Tuning a minibinder against archaeal translation initiation factor 5A

A tyrosine on one of the target's strands offers a broad aromatic ring for a binder to close around, with methionine, leucine and several serines nearby. The target is translation initiation factor 5A from Archaea, and the binder is a 73-residue miniprotein that meets it with two helices.

Target sequence: MSDVSMNEIGKMKVGRYIVLNGEPCQITNMSKSAPGKHGHAKYRVDAKNIFTGSKSNVVMTAHQHVQVPNLKKQNAQVLSISDNMAQIMDMETYETFDIEIPEELSGQLESGNTVMYWEIMGKRVLKQKLS

Starting binder: NPLPGETPEERRRRIIMMLVRALLALGRELNRLRKEYRRVGGSDPRRARILRRQIEIISAIFEIIPAIIRALQ

The predicted pose of the binder on its target:
Amino acid sequence: MSDVSMNEIGKMKVGRYIVLNGEPCQITNMSKSAPGKHGHAKYRVDAKNIFTGSKSNVVMTAHQHVQVPNLKKQNAQVLSISDNMAQIMDMETYETFDIEIPEELSGQLESGNTVMYWEIMGKRVLKQKLS
Amino acid sequence: NPLPGETPEERRRRIIMMLVRALLALGRELNRLRKEYRRVGGSDPRRARILRRQIEIISAIFEIIPAIIRALQ
């Protein structure tokens, strides 16, 4: 399916996701400049890359279209844990893969737990322990 | 062998669930072996070698069983 959709930046809000430089980022701040008499409003958009944490600041006109990444939420079971990595199996597809354990979940996971992960633009991030 | 009254589809699901349970059991064993390997370290080189071999074998199984499950779907 499509990895991205399109929207006008003027319709986006803090907390929503956009693609910047080919990577998914979460909007952390938007400030709007008032247009001149005949000009168009502009937005200063601050965003944080959801995988690297790198911060970006860009300026766009309000009608400018941006890519909005499609987010898939999937359940998986933890098979094994080694260091800061978990090996998990998607319970719908039965695909297995290694995924980094985020600091928020450090020390909380064991084999047999159910977790939720995001797939966004072909990359995966472990988000939540469900049981 | 199929169970009494079991359809081919029911058998497939049963086998998949057995394989999933086997993966979970192997994962728990892998966690146990890795903890023991770290505990032993250099203090018992023969024991460490045995543990490493066991970890390698179980890890290889993790590559195979999910593929079998996907093929059975």
């Amino acid at each position: 399916m499509s990895d991205v959709s399109m929207n006008e930046i003027g319709k986006m809000k803090v907390g929503r996701y956009i693609v910047l430089n080919g990577e998914p980022c979460q909007i952390t701040n938007m400030s709007k400049s008032a247009p001149g008499k005949h000009g168009h409003a502009k937005y200063r958009v601050d965003a944080k890359n959801i995988f690297t944490g790198s911060k970006s600041n860009v300026v766009m006109t309000a009608h400018q279209h941006v890519q909005v990444p499609n987010l898939k939420k999937q359940n998986a079971q933890v098979l094994s844990i080694s260091d800061n990595m978990a090996q998990i199996m998607d319970m719908e597809t039965y695909e297995t893969f290694d995924i980094e354990i985020p600091e928020e979940l450090s020390g909380q996971l064991e084999s047999g737990n159910t977790v939720m992960y995001w797939e966004i633009m072909g990359k995966r991030v472990l988000k939540q322990k469900l049981s | 062998n199929p169970l009494p009254g079991e359809t081919p589809e029911e058998r497939r699901r049963r086998i998949i669930m057995m394989l999933v349970r086997a993966l979970l059991a192997l994962g728990r064993e892998l966690n146990r072996l890795r903890k023991e390997y770290r505990r032993v370290g250099g203090s018992d080189p023969r024991r460490a070698r045995i543990l490493r071999r066991q970890i390698e074998i179980i890890s290889a199984i993790f590559e195979i069983i999910p593929a079998i499950i996907r093929a059975l779907q």

Every structure here is modelled, and every effect on binding is a computed judgment of that interface, not a measurement.

That tyrosine is the target's Y94, and at the outset the binder's I16, V20, I69, R70 and Q73 gather around it. Farther along the first helix, the binder's N31 hydrogen-bonds to the target's S111 and the backbone of I81. Each round makes substitutions in the current lead, the best design so far.

The first round pairs L24→I with R28→K, both on the binder's first helix. L24 rests against the target's Q77, and R28 against S111. Predicted binding improves, and the variant becomes the current lead. I24 now lies on the target's S111 and G112, while K28 stays with S111. Elsewhere, V20 loses the target's M89 and Q73 loses a hydrogen bond to the E92 backbone. A branched isoleucine may fit well where glycine leaves room, but the credit belongs to the pair.

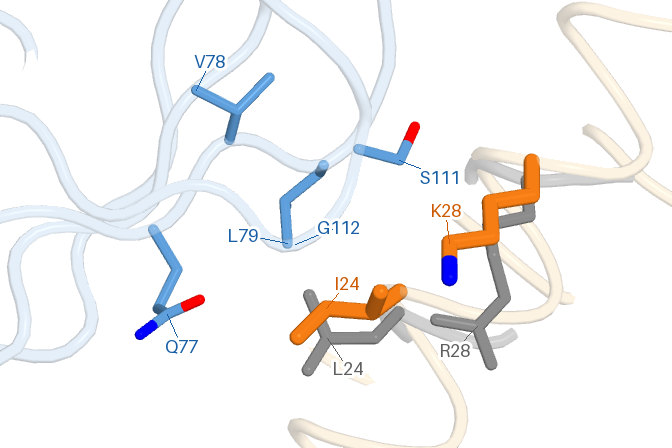
L24→I and R28→K near the target's Q77, S111 and G112, with old side chains gray, new ones orange and target residues blue. Only one of the repeated predictions is pictured each time, with dashes for its possible hydrogen bonds; the text goes by what most predictions agree on, which may be fewer bonds.

Round two makes I69→F on the second helix, where isoleucine touches the target's M89 and Y94. The variant is expected to bind far less avidly than the current lead and is dropped. The model cannot settle on a placement for it. Most likely a rigid ring is too bulky for the space beside the tyrosine.

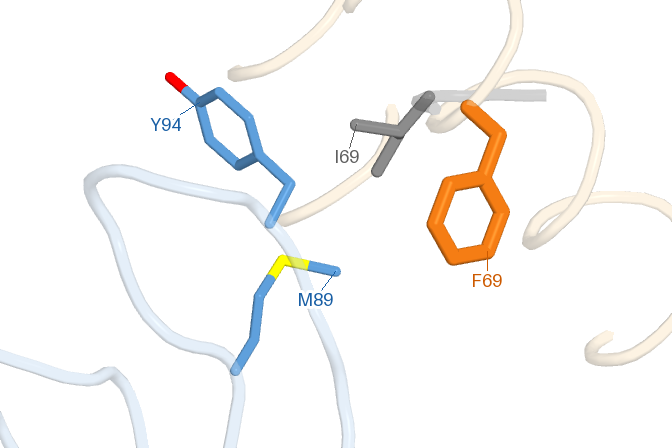
I69→F laid onto the earlier design's pose, beside the target's M89 and Y94.

Next comes E63→Q, at a second-helix position with no consistent target contact. The substitution leaves predicted binding about where it was, so E63 stays. Glutamine finds no partner either, and the lost charge apparently matters little.

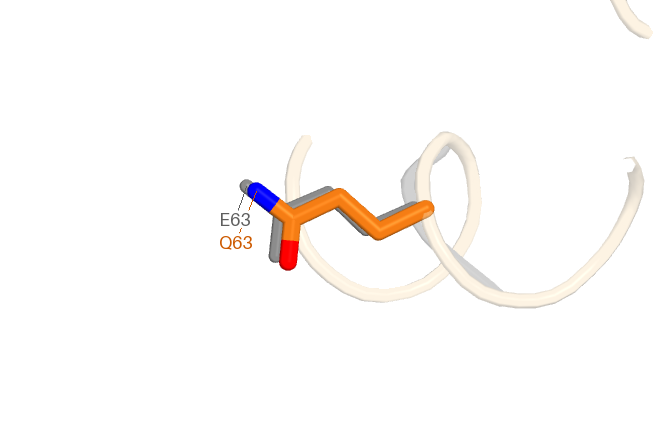
E63→Q, with no target residue close enough to draw.

Round four is R70→D, replacing a second-helix arginine that grazes the target's Y94 and T96. In the model, binding moves downward, and R70 is retained. Aspartate makes no lasting contact. It is probably too short to reach, and its negative charge may sit poorly near the target's acidic E92 and E95.

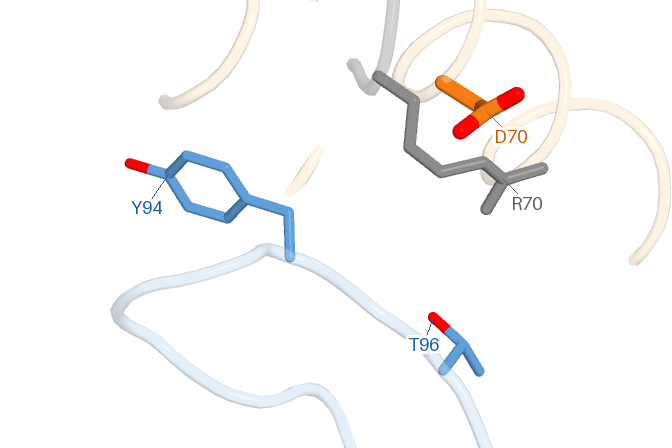
R70→D near the target's Y94 and T96.

Round five combines I16→M and M17→R on the first helix. I16 leans on the target's Y94, and M17 on M91. The predicted effect is destabilizing, and neither is kept. M16 still reaches the tyrosine, whereas R17 lets go of M91. Trading a nonpolar contact for a charged side chain is the likelier cost, though this round cannot separate the substitutions.

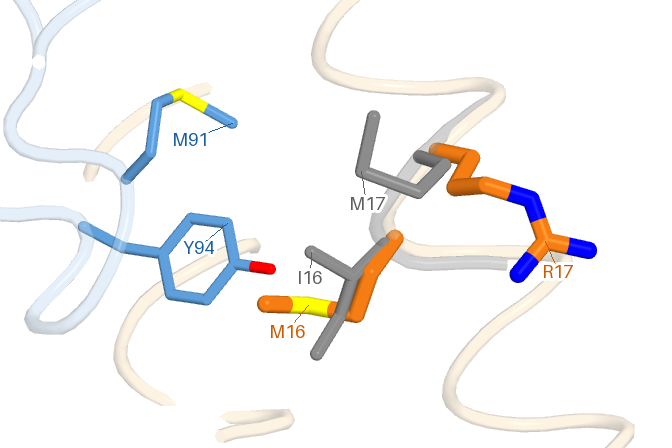
I16→M and M17→R beside the target's M91 and Y94.

V20→I, in round six, adds a carbon to a first-helix residue touching the target's M91. Predicted binding is essentially unchanged, and valine stays. Isoleucine reaches the target's M89 and Y94 as well as M91, so these extra contacts do not by themselves bring a gain.

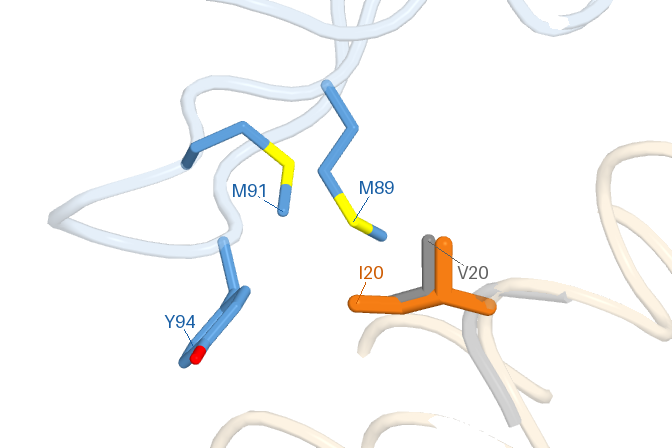
V20→I among the target's M89, M91 and Y94.

Round seven makes E56→D together with E63→Q, both on the second helix and neither in steady contact with the target. The variant is likely to bind about as well as the current lead and is set aside. The new side chains also stay clear of the target, which presumably explains the indifference.

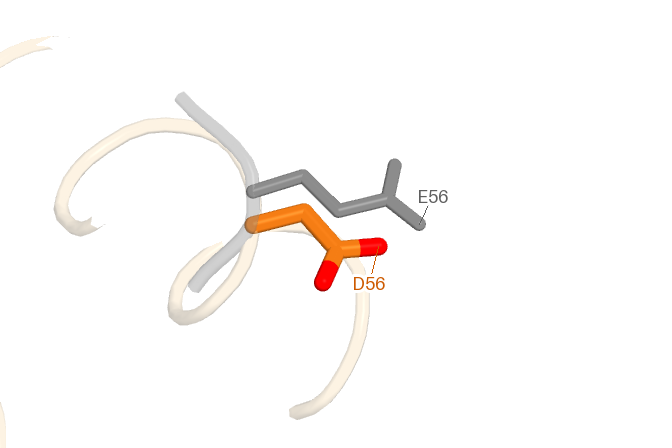
E56→D, with no target residue near enough to show.

Round eight tries I24→L and K28→E. The isoleucine sits on the target's S111 and G112, and the lysine on S111. Together the substitutions shift predicted binding sharply for the worse, and both are discarded. No reliable binding arrangement emerges. The starting design docked with leucine at 24, so suspicion falls on the charge reversal at 28, although it is not tested alone.

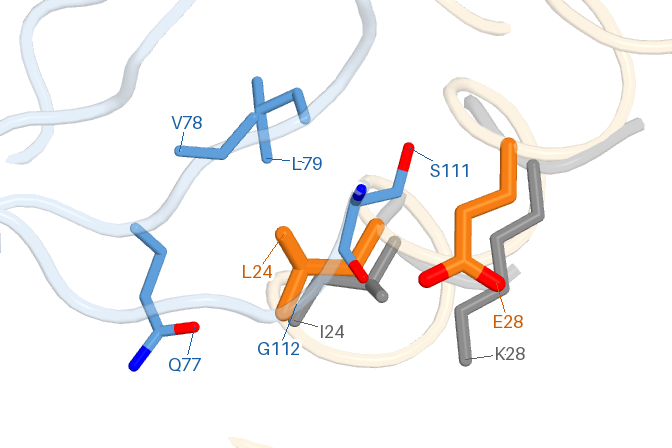
I24→L and K28→E laid onto the earlier design's pose, near the target's Q77, L79, S111 and G112.

In round nine, F62→M replaces a second-helix ring that lies against the target's L79 and Q87. Modelled binding moves upward, and this variant becomes the current lead. Methionine keeps L79 and gives up Q87, while the binder's V20 regains the target's M89. A slimmer, flexible side chain may let the helices settle more comfortably onto the strands.

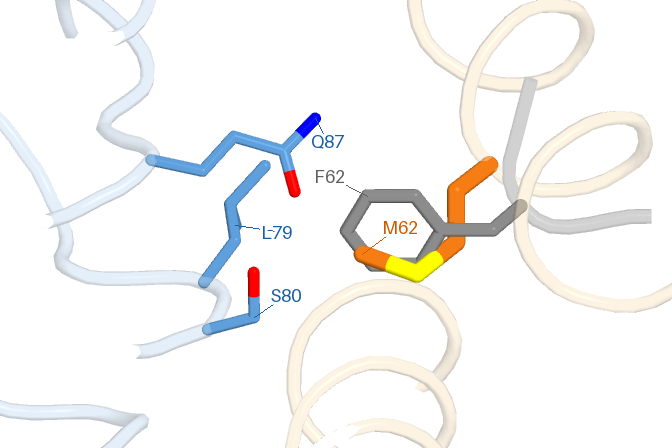
F62→M beside the target's L79, S80 and Q87.

Round ten joins V20→F to N31→M. V20 touches the target's M89 and M91, while N31 lies on S80 and hydrogen-bonds to S111 and the I81 backbone. The prediction is a less stable complex, so the pair is rejected. F20 adds the target's Y94, and M31 rests on S80 and I81 without the hydrogen bonds. Around Y94, the binder's P66 gains contact and Q73 a hydrogen bond, but I16 slips off and R70 loses its backbone bond. Either the lost polar anchoring or crowding by the ring could be responsible.

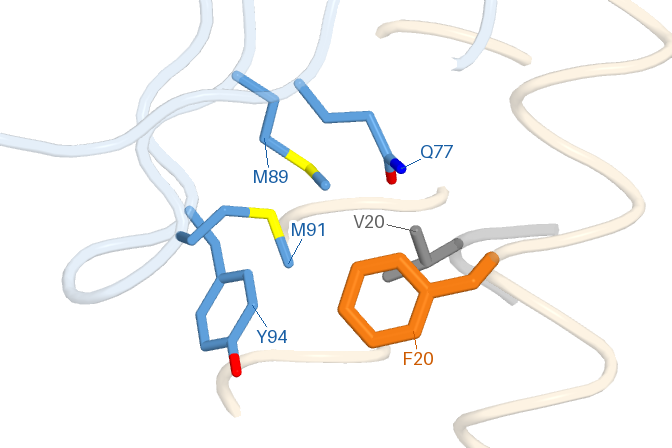
V20→F among the target's Q77, M89, M91 and Y94.

Round eleven swaps isomers with L23→I and I69→L. L23, on the first helix, covers the target's L79 and M89, and I69 touches Y94. Computed binding holds roughly level, and the current lead stands. I23 keeps the same partners and L69 touches both M89 and Y94, while I24 picks up the target's Q77 and I16 loses Y94. Aliphatic side chains of equal size seem to serve similarly here.

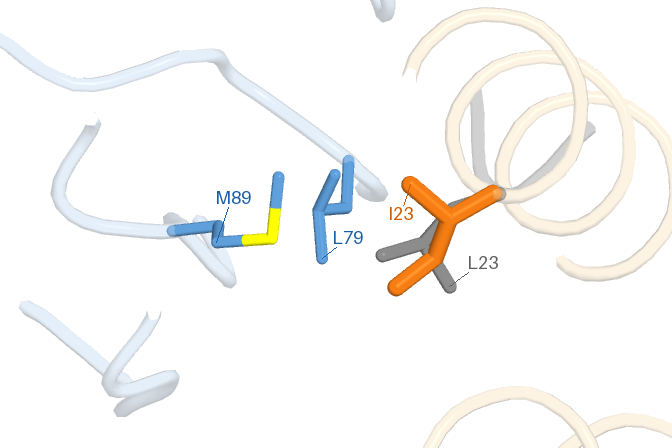
L23→I against the target's L79 and M89.

Round twelve pairs I24→L with L30→Y on the first helix. I24 contacts the target's S111 and G112, and L30 only brushes S80. The variant is expected to bind less avidly and is not carried forward. Y30 settles on S80 and the binder's R34 gains a hydrogen bond to the target's S82, but L24 merely skims Q77, V78, L79 and G112. Looser packing at 24 is a plausible cause, though the tyrosine may contribute.

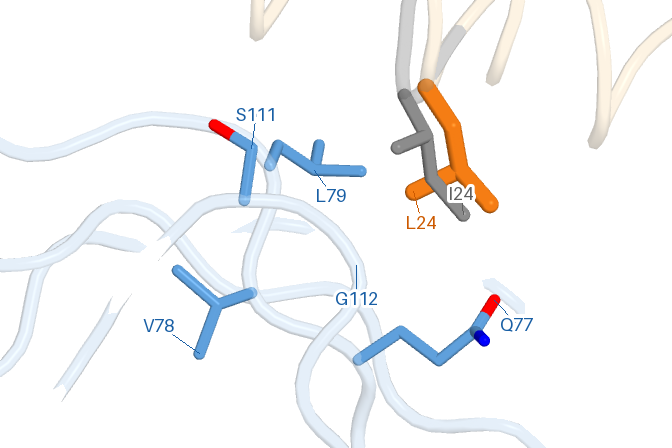
I24→L near the target's Q77, V78, L79, S111 and G112.

Q73→S, in round thirteen, shortens the binder's C-terminal residue, which touches the target's Y94 and hydrogen-bonds to the E92 backbone. This leaves predicted binding much as it was, and glutamine remains. Serine keeps the tyrosine contact without the hydrogen bond, suggesting that this bond at a mobile chain end is worth little.

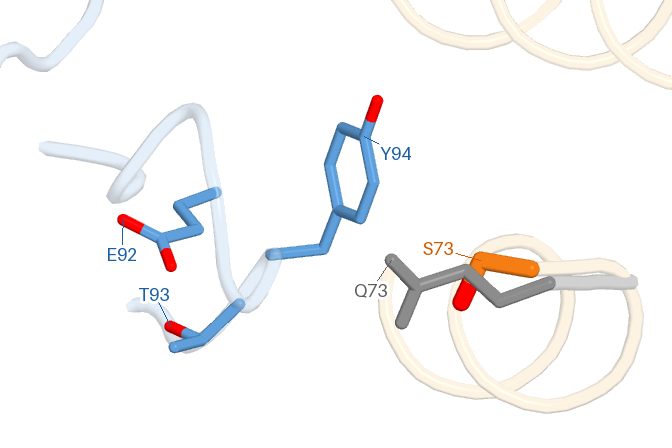
Q73→S beside the target's E92, T93 and Y94.

Round fourteen makes L23→F, where leucine lies over the target's L79 and M89. Modelled binding falls steeply, and leucine is retained. The variant has no dependable docked position. As at 69, an aromatic ring probably overfills a space that accommodates an aliphatic chain.

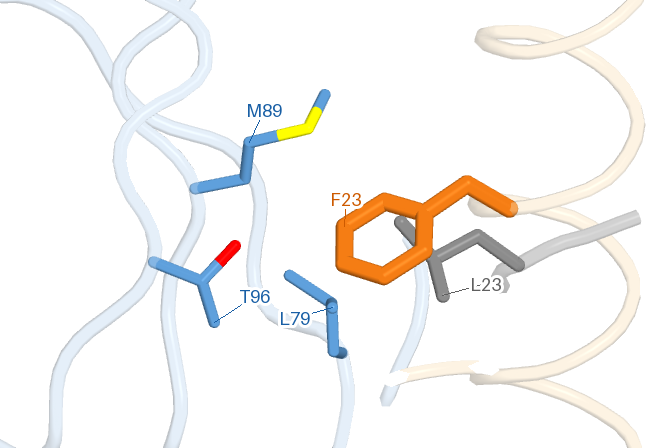
L23→F laid near the target's L79, M89 and T96.

Round fifteen tries Q73→H, again replacing the glutamine that meets the target's Y94 and E92 backbone. The predicted effect is neutral, and it is not adopted. Like serine, histidine touches Y94 and forgoes the hydrogen bond, so the terminus seems tolerant of quite different shapes.

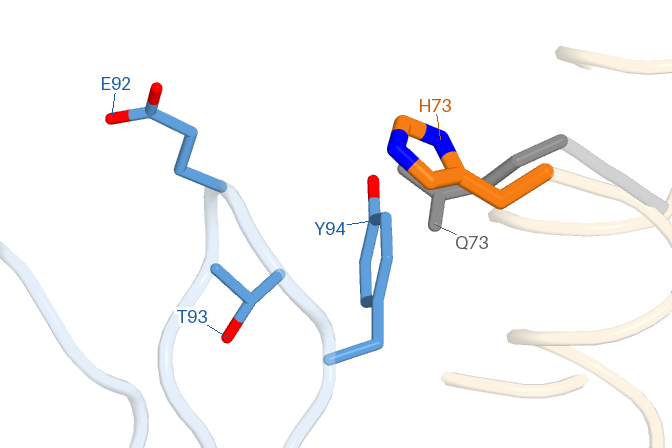
Q73→H beside the target's E92, T93 and Y94.

Round sixteen takes I16→M alone, at a position resting on the target's Y94. Predicted binding is about unchanged, and I16 stays. Methionine preserves the contact. This points to M17→R as the liability in round five, although the current lead has since gained M62.

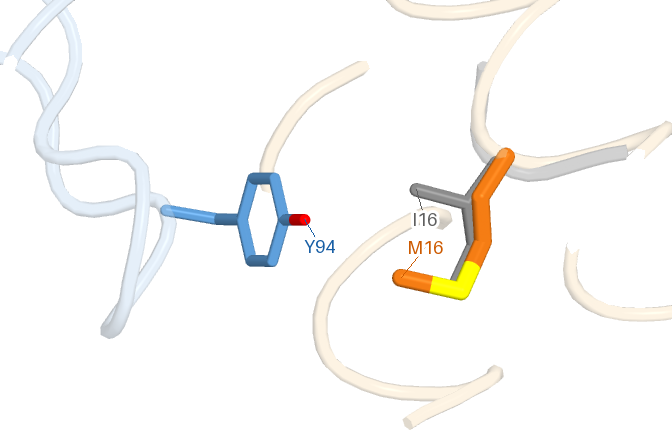
I16→M against the target's Y94.

In round seventeen, L23→M again alters the side chain over the target's L79 and M89. The variant should bind about as well as the current lead, by the model's estimate, and is not kept. Methionine holds both partners, presumably flexing where phenylalanine cannot. The binder's V20 and L30 gain the target's Y94 and S80, respectively, while P66 loses T96 and R70 stops lying against Y94.

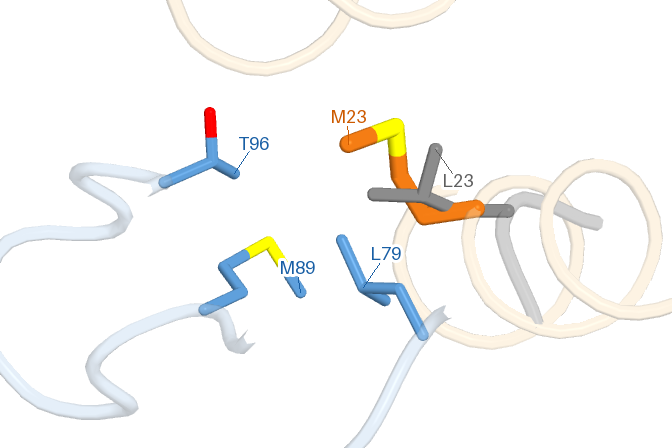
L23→M near the target's L79, M89 and T96.

Round eighteen isolates L23→I, replacing the same leucine on the target's L79 and M89. Computed binding moves neither up nor down to any clear degree, so L23 remains. Isoleucine keeps both contacts, while I24 gains the target's Q77 and R70 loses its packing with Y94. This supports the idea that the position accepts various medium-sized nonpolar side chains.

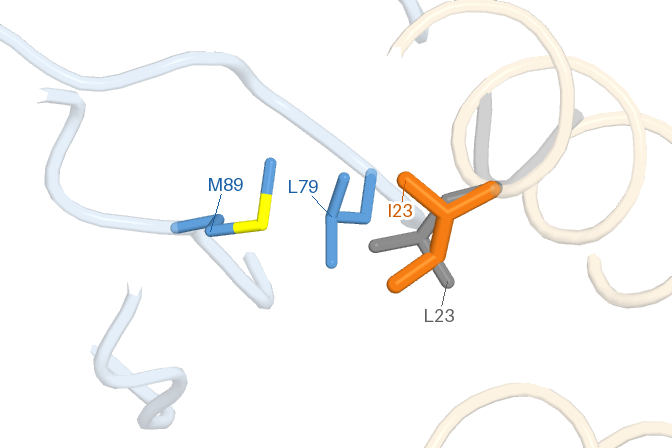
L23→I beside the target's L79 and M89.

The best design overall is the one from round nine, carrying L24→I, R28→K and F62→M. It is predicted to bind far better than the starting design, and its interface is modelled with confidence.

Final binder: NPLPGETPEERRRRIIMMLVRALIALGKELNRLRKEYRRVGGSDPRRARILRRQIEIISAIMEIIPAIIRALQ

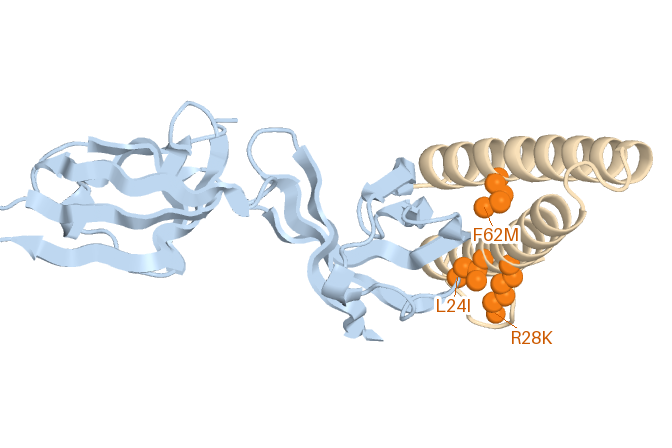
The final complex, with the target pale blue, the binder pale orange and side chains that differ from the start as orange spheres.

For this target, the predictions favor medium-sized, nonaromatic hydrophobic side chains over L79, M89, M91 and Y94. On the binder, that means isoleucine or methionine at 16, valine or isoleucine at 20, leucine, isoleucine or methionine at 23, methionine at 62, and isoleucine or probably leucine at 69. Methionine at 17 also seems worth keeping. The binder's P66 meets the target's T96, and R70 lies along Y94 and hydrogen-bonds to its backbone.

Toward the target's S111 and G112, the predictions favor the binder's I24 and K28 as a pair, with N31 bonding to S111 and the I81 backbone, though none of these is varied alone. Binder positions 56 and 63 tolerate conservative changes, and 73 accepts serine or histidine. The clearest things to avoid are phenylalanine at 23 or 69 and aspartate at 70. Glutamate at 28, arginine at 17, phenylalanine at 20, methionine at 31, leucine at 24 and tyrosine at 30 are also suspect, but that evidence comes only from paired substitutions.